Mutating a nanobody against a mycobacterial NUMOD4 domain-containing protein

The surface this nanobody covered on its target, a NUMOD4 domain-containing protein from Mycobacterium, ran from a few strands across neighbouring loops to a helix. All structures and binding effects here were computed rather than measured, with each outcome reflecting how a structure prediction rated the interface.

Target sequence: MAQAASSMTFLSMAADDTEVWLPVCGYESHYEISNLGRHRGLPRQVRACPNGVERTRIVPGGILVPMRRRESDRWRIKLYRSNTPQHFDLAAVVLATFRSPAPTPDHYAQHIDGNFDNCRLENLRWALRDAAEAAV

Starting nanobody: QVKLEESGGGLVQAGRSLRLSCAASEHDERINYMGWFRQAPGKERESVAVISISGGYTSYADSVKGRFTISRDNAKKTLYLQMNSLKPEDTAVYYCAAIHPQYGLRISWGQGTQVTVSS

The two are predicted to dock like this:
Amino acid sequence: MAQAASSMTFLSMAADDTEVWLPVCGYESHYEISNLGRHRGLPRQVRACPNGVERTRIVPGGILVPMRRRESDRWRIKLYRSNTPQHFDLAAVVLATFRSPAPTPDHYAQHIDGNFDNCRLENLRWALRDAAEAAV
Amino acid sequence: QVKLEESGGGLVQAGRSLRLSCAASEHDERINYMGWFRQAPGKERESVAVISISGGYTSYADSVKGRFTISRDNAKKTLYLQMNSLKPEDTAVYYCAAIHPQYGLRISWGQGTQVTVSS
């Protein structure tokens, strides 16, 4: 009884979904991205007081929320370096981190199932824009 | 193709230390990162620490930060996890992993080593 239940449960919950966090290129001390399409900030120390310097504060890390303008839009993330924000396509950052940089400037991160909310690595690939899609 | 062999697990009292080792049996230039993951009974496998092959990047789970240190000896192709100030919550099977992000994420897993922390 227990063996059969354990066997079925183990196979159906296979570790294929193990979440792996790797650094975002160019942001290695500040941000990570996962193969499940999540991004997070790393905690960092901020020194607030120069006199004696016992005053350090940890800016907490944590899971961050991606952005979009319209419900039908792709998800984007905002990352800071030296207090300067830069915006990135979430799916492209996942691919760049876990597969390769875009092969050419004409490649985009394609959602294989067509669902922009699914930024898991296995649902993403580099694809070339065709002329019709490039006009959009 | 990479074979990973963990060692150093065991039973230890809370507050004590253990050092895990992971020997890689072959060199694979496609490996960019190595890491330690753990799985407690009834829970999903979770990341503990990751290190780049170059040694320029390390990352830790919040629950182990400040207590665990990941390191690698490139000459010996050996990955280490120094676990200090162990807590009962650290009880799990610990897995060594070689992480190949190129061409899609591929992870080579070791067999795992049990770490049990008693109070």

Numbering is sequential along each chain, not an antibody scheme, and residues belong to the binder unless marked as the target's. At the start, Y33 in CDR1 and Y57 and S59 in CDR2 met the strands. P101 and L105 made the main CDR3 contacts, while framework residues F37 and R45 rested against target T18.

The first mutant was Y33M+S59A. Y33 had lain against target L22 and P23, and S59 had hydrogen-bonded to target E32. In silico, the pair lowered affinity sharply. No reliable bound arrangement emerged, so the cause could have been the missing ring, the missing hydroxyl or both.

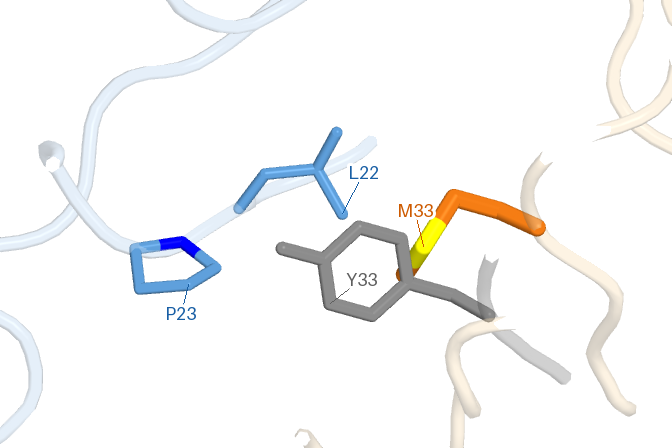
Y33M beside target L22 and P23, with the old side chain gray, the new one orange and target residues blue. Throughout, dashed lines are the polar contacts of just the one model drawn; the text goes by what most predictions agree on, which may be fewer bonds.

Y33N+Y57H replaced the same tyrosine along with Y57, which had touched target P23 and hydrogen-bonded to target E32. With this pair, predicted binding got worse. The nanobody shifted: N33 kept only target L22, and H57 lay against target E28. N32 and S59 gained hydrogen bonds to the backbone of target F98 and W21, respectively, and V50 reached target L22, but these apparently could not make up for the two tyrosines.

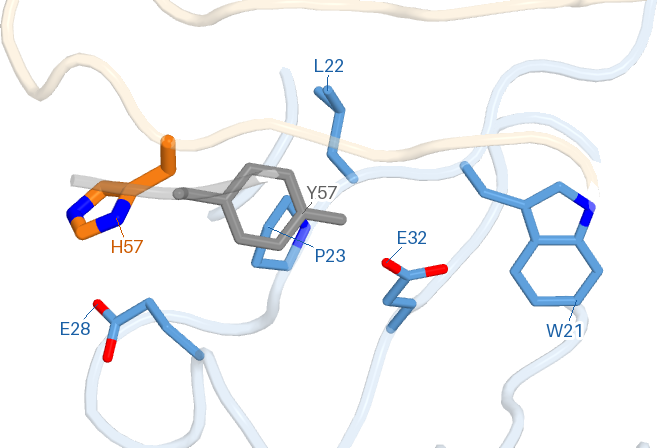
Y57H with target P23, E28 and E32.

Q102G+Y103E changed two CDR3 residues that had only grazed the helix, Q102 at target F98 and R99 and Y103 at target R99. Following these mutations, the modelled complex was more stable, and this mutant became the current lead. G102 formed a backbone-to-backbone hydrogen bond with target F98, I99 settled against target V20, and E103 stayed peripheral. Glycine may have let the loop approach the helix, though glutamate near an arginine could also have helped.

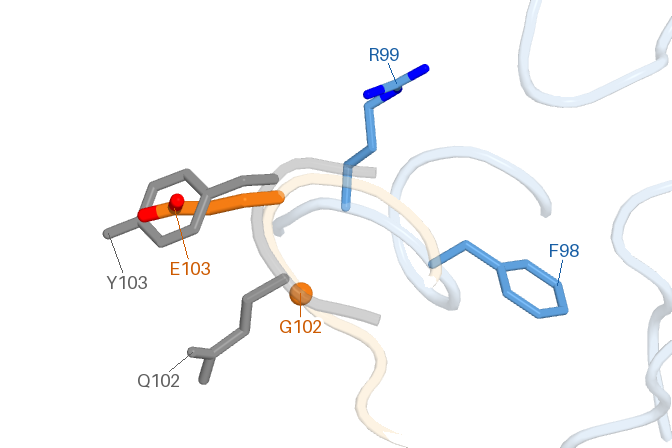
Q102G+Y103E beside target F98 and R99.

Next came L105F+I107L. L105 had sat against target V20, N35 and F98, while I107 had just brushed target V20. The pair made predicted binding weaker than the current lead's. F105 touched target F98 and L121, and L107 took up target V20, but I99 and P101 lost their packing and G104 lost a backbone hydrogen bond to target F98. Together, the mutations seem to have unsettled the rest of CDR3.

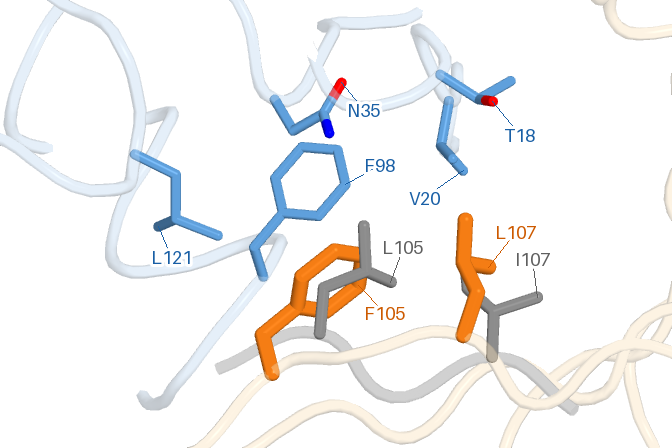
L105F+I107L with target V20, N35, F98 and L121.

In Y57W+E103L+G104K, the old tyrosine had contacted target P23 and E32, E103 had skimmed the helix, and G104 had bonded to the backbone of target F98. With the binder carrying all three, computed affinity held roughly steady, and the lead was unchanged. W57 added target L22 and a hydrogen bond to the backbone of target E28, and the L103 backbone bonded to target R99. K104 made no lasting contact, and L105 traded target V20 for target L121. Gains and losses plausibly cancelled.

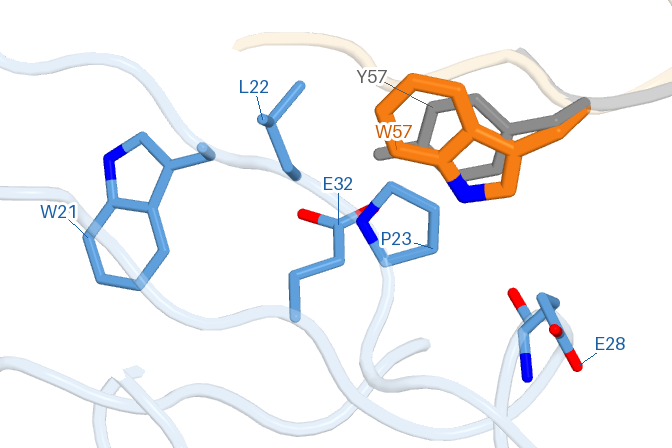
Y57W with target L22, P23, E28 and E32.

S59Y+G104A altered a serine that had hydrogen-bonded to target E32 and R40, plus the glycine bonded to target F98. Applied to the current lead, it was predicted to be highly detrimental. No dependable complex was available to inspect. Tyrosine may have been too large for the serine's polar site, or alanine may have restricted the loop.

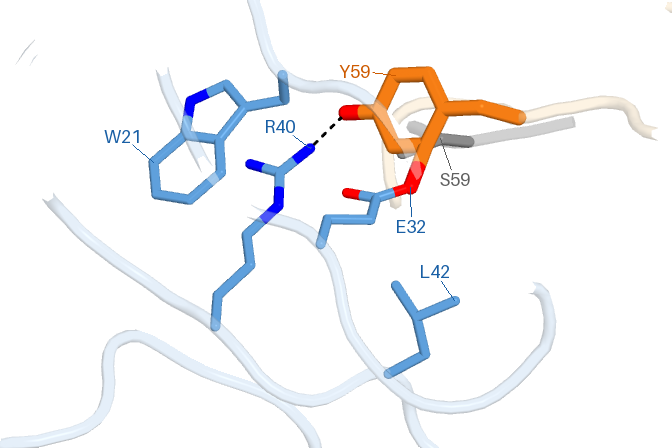
S59Y near target W21, E32 and R40.

Y33H+L105N changed the residues covering target L22 and P23 on one side and target V20, N35 and F98 on the other. In silico, affinity dropped steeply. The nanobody could not be placed with confidence, probably because two largely nonpolar patches now faced more polar partners.

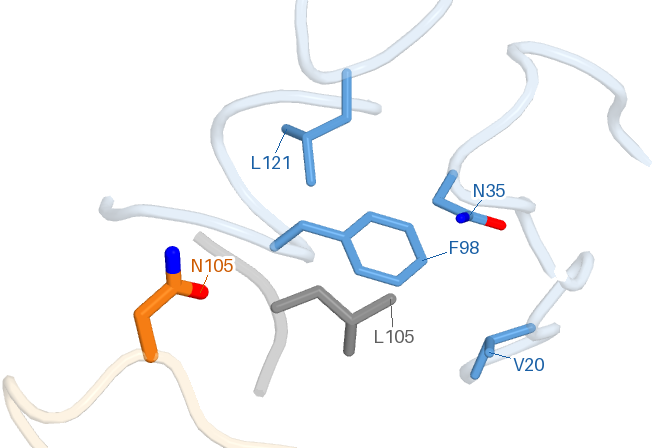
L105N overlaid on the lead's pose, with target V20, N35 and F98.

Y33H+Y57N+L105Y involved those same sites plus the tyrosine on target P23 and E32. Here, modelled binding got much worse. No convincing pose remained. Losing both tyrosines over the strands could have been enough, so this said little about L105Y alone.

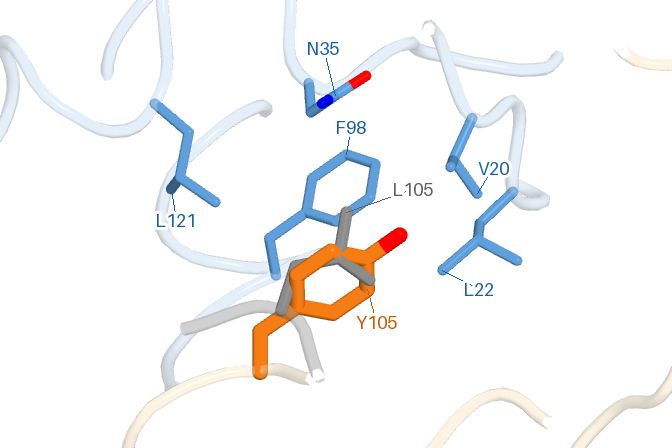
L105Y overlaid on the lead's pose, with target V20, N35, F98 and L121.

I99W+E103Y replaced the isoleucine on target V20 and restored the original tyrosine at a position that had only skirted the helix. Afterwards, the complex was predicted to be far less stable, and its geometry was uncertain. Since the starting design had accommodated Y103, crowding by tryptophan was the likelier cause.

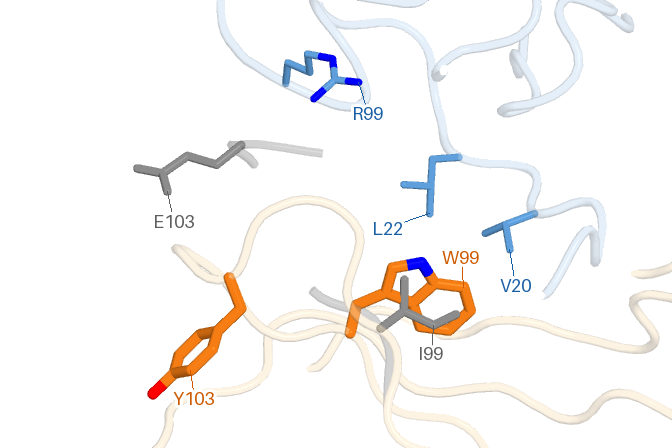
I99W+E103Y overlaid on the lead's pose, with target V20, L22 and R99.

In S59W+I99Y+G102M, the old residues had supplied hydrogen bonds to target E32 and R40, packing against target V20, and a backbone bond to target F98, respectively. The combination made computed binding much weaker. No credible placement was found. All three side chains grew, which suggested a steric problem without locating it.

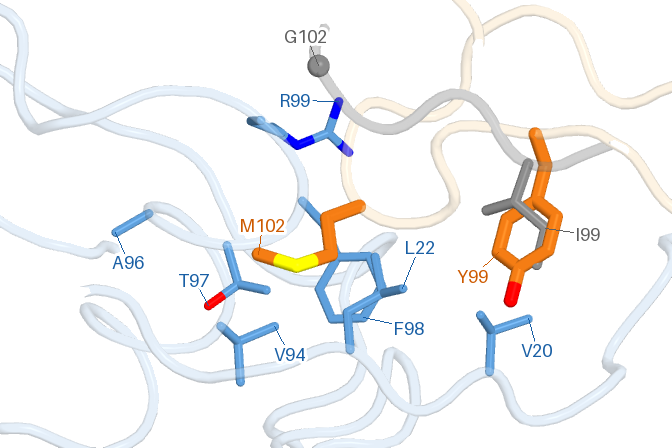
I99Y+G102M overlaid on the lead's pose, with target V20, T97 and F98.

G102R+L105E exchanged the glycine bonded to target F98 and the leucine lying on target V20, N35 and F98. With both on the binder, expected affinity fell a long way. There were no trustworthy contacts to read, but burying a carboxylate against nonpolar residues is usually costly, and arginine may not have fitted where glycine had.

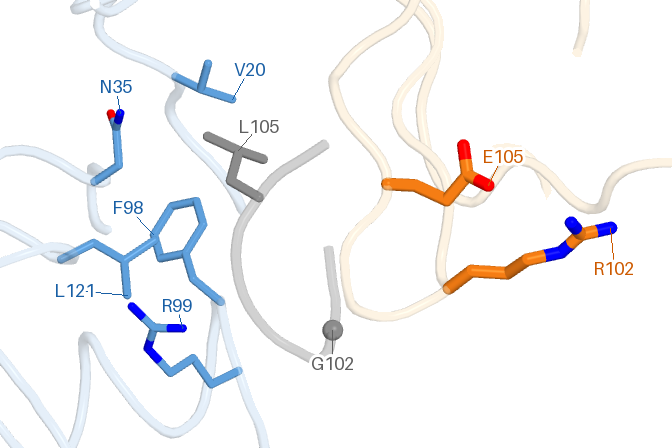
G102R+L105E overlaid on the lead's pose, with target V20, F98 and R99.

N32K+Y57W+P101T followed. N32 had made no steady contact, Y57 had engaged target P23 and E32, and P101 had touched target L22. This set was predicted to benefit binding, and it became the current lead, retaining Q102G+Y103E. W57 spread over target L22, P23, E28 and E32 and hydrogen-bonded to the backbone of target E28. T101 met target F98, while K32 stayed uninvolved. The E103 backbone gained a bond to target R99, as I99 lost its packing and G104 its bond. The broader indole plausibly helped, although its earlier appearance with other partners had brought no net gain.

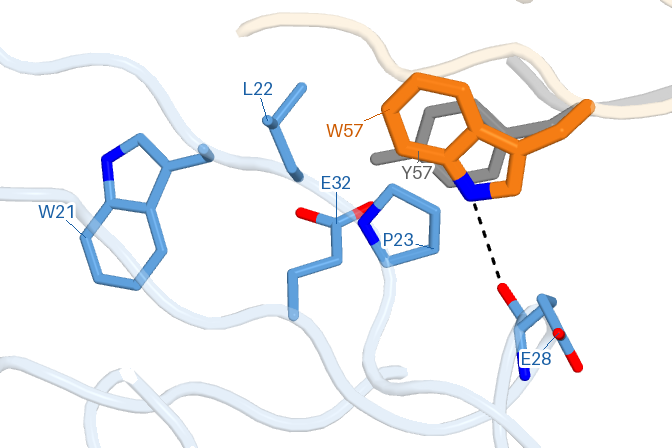
Y57W among target W21, L22, P23, E28 and E32.

Y33K+G104M+L105A changed the ring on target L22 and P23, a glycine now only skimming target F98, R99 and L121, and the leucine on target V20, N35 and F98. In silico, it greatly reduced affinity. No clear binding mode survived, consistent with stripping hydrophobic packing from two sites at once.

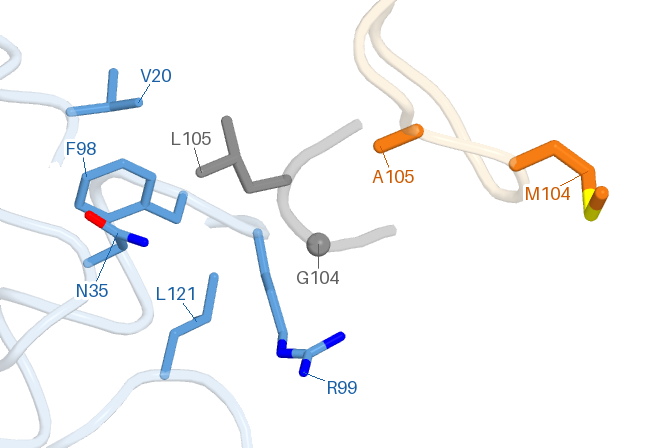
G104M+L105A overlaid on the lead's pose, with target V20, F98 and L121.

L105R+I107P replaced that leucine again, along with the isoleucine lightly touching target V20. For this pair, predicted binding got far worse. The complex was too uncertain to interpret, but either a charge on the nonpolar patch or proline's constraint on the backbone could have been responsible.

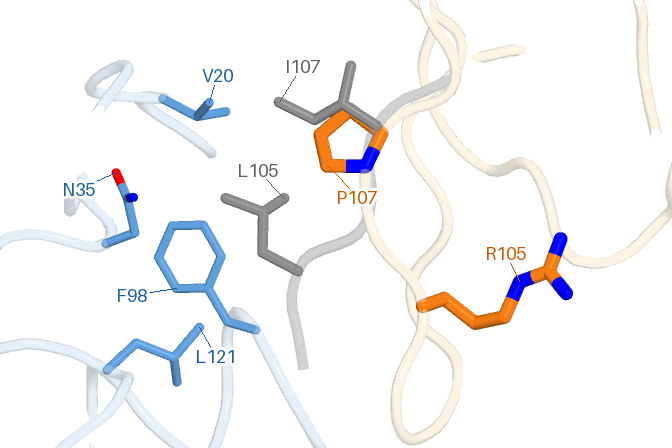
L105R+I107P overlaid on the lead's pose, with target V20, N35 and F98.

W57L+G104E swapped the tryptophan spanning target L22, P23, E28 and E32, and the glycine beside the helix. Following the change, the modelled complex was much less stable. The nanobody moved, leaving L57 with only target E28 and E104 scarcely reaching target R99, while L105 slid from target V20 to target L121. Leucine probably could not replace the indole's broad face and hydrogen bond, though losing the glycine may also have mattered.

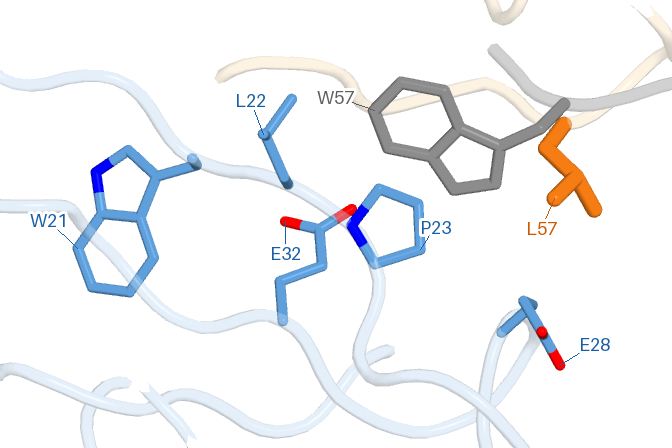
W57L with target L22, P23, E28 and E32.

H100E+L105F changed a histidine with no steady contact and the leucine on target V20, N35 and F98. The pair made predicted binding stronger and was carried forward. F105 kept all of leucine's partners and added target L121. E100 made no lasting contact, and the backbone bonds from G102 to target F98 and from E103 to target R99 were lost. Fuller coverage of the patch was a plausible reason, but L105F had fared worse alongside I107L in an earlier lead, so context seemed to matter. The contacts did not explain any contribution from H100E.

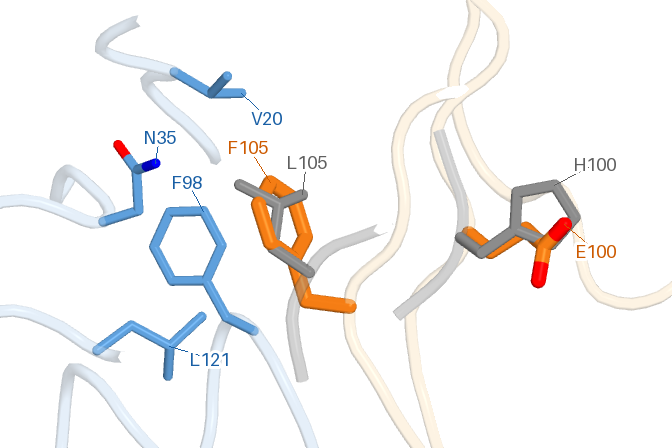
H100E+L105F with target V20, N35, F98 and L121.

That mutant was the best overall. It carried N32K+Y57W+H100E+P101T+Q102G+Y103E+L105F and was predicted to bind far better than the start, with a confidently modelled interface.

Final nanobody: QVKLEESGGGLVQAGRSLRLSCAASEHDERIKYMGWFRQAPGKERESVAVISISGGWTSYADSVKGRFTISRDNAKKTLYLQMNSLKPEDTAVYYCAAIETGEGFRISWGQGTQVTVSS

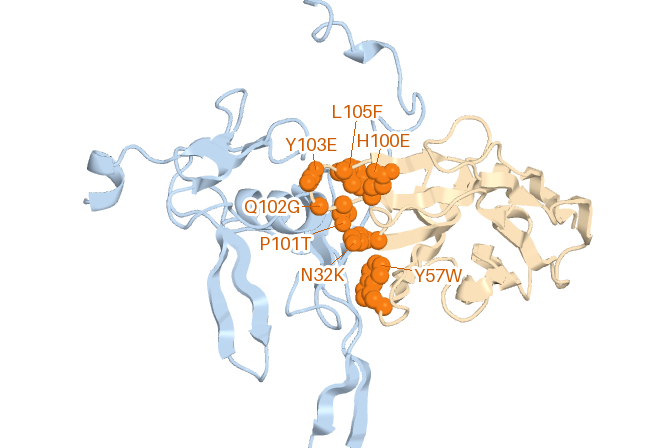
The whole final complex, with the target pale blue, the binder pale orange and side chains that differ from the start as orange spheres.

For this target, the predictions favored aromatic side chains at the main packing sites: Y33 on target L22 and P23, W57 across target L22, P23, E28 and E32, and F105 on target V20, N35, F98 and L121. Leucine also served at 105, and phenylalanine came out ahead only in a lead that kept I107. They also favored a small hydrogen-bonding S59 facing target E32, T101 against target F98, and glycine at 102, whose backbone finally bonded to that of target R99 and S100. Framework F37, R45 and W109 covered target T18.

The predictions disfavored mutants that replaced Y33, shrank residue 57, put polar, charged or tiny residues at 105, or added bulk at 59, 99 or 102, and no mutant that replaced G104 improved. Because mutations always came in combination, each of these single-position preferences remains an inference.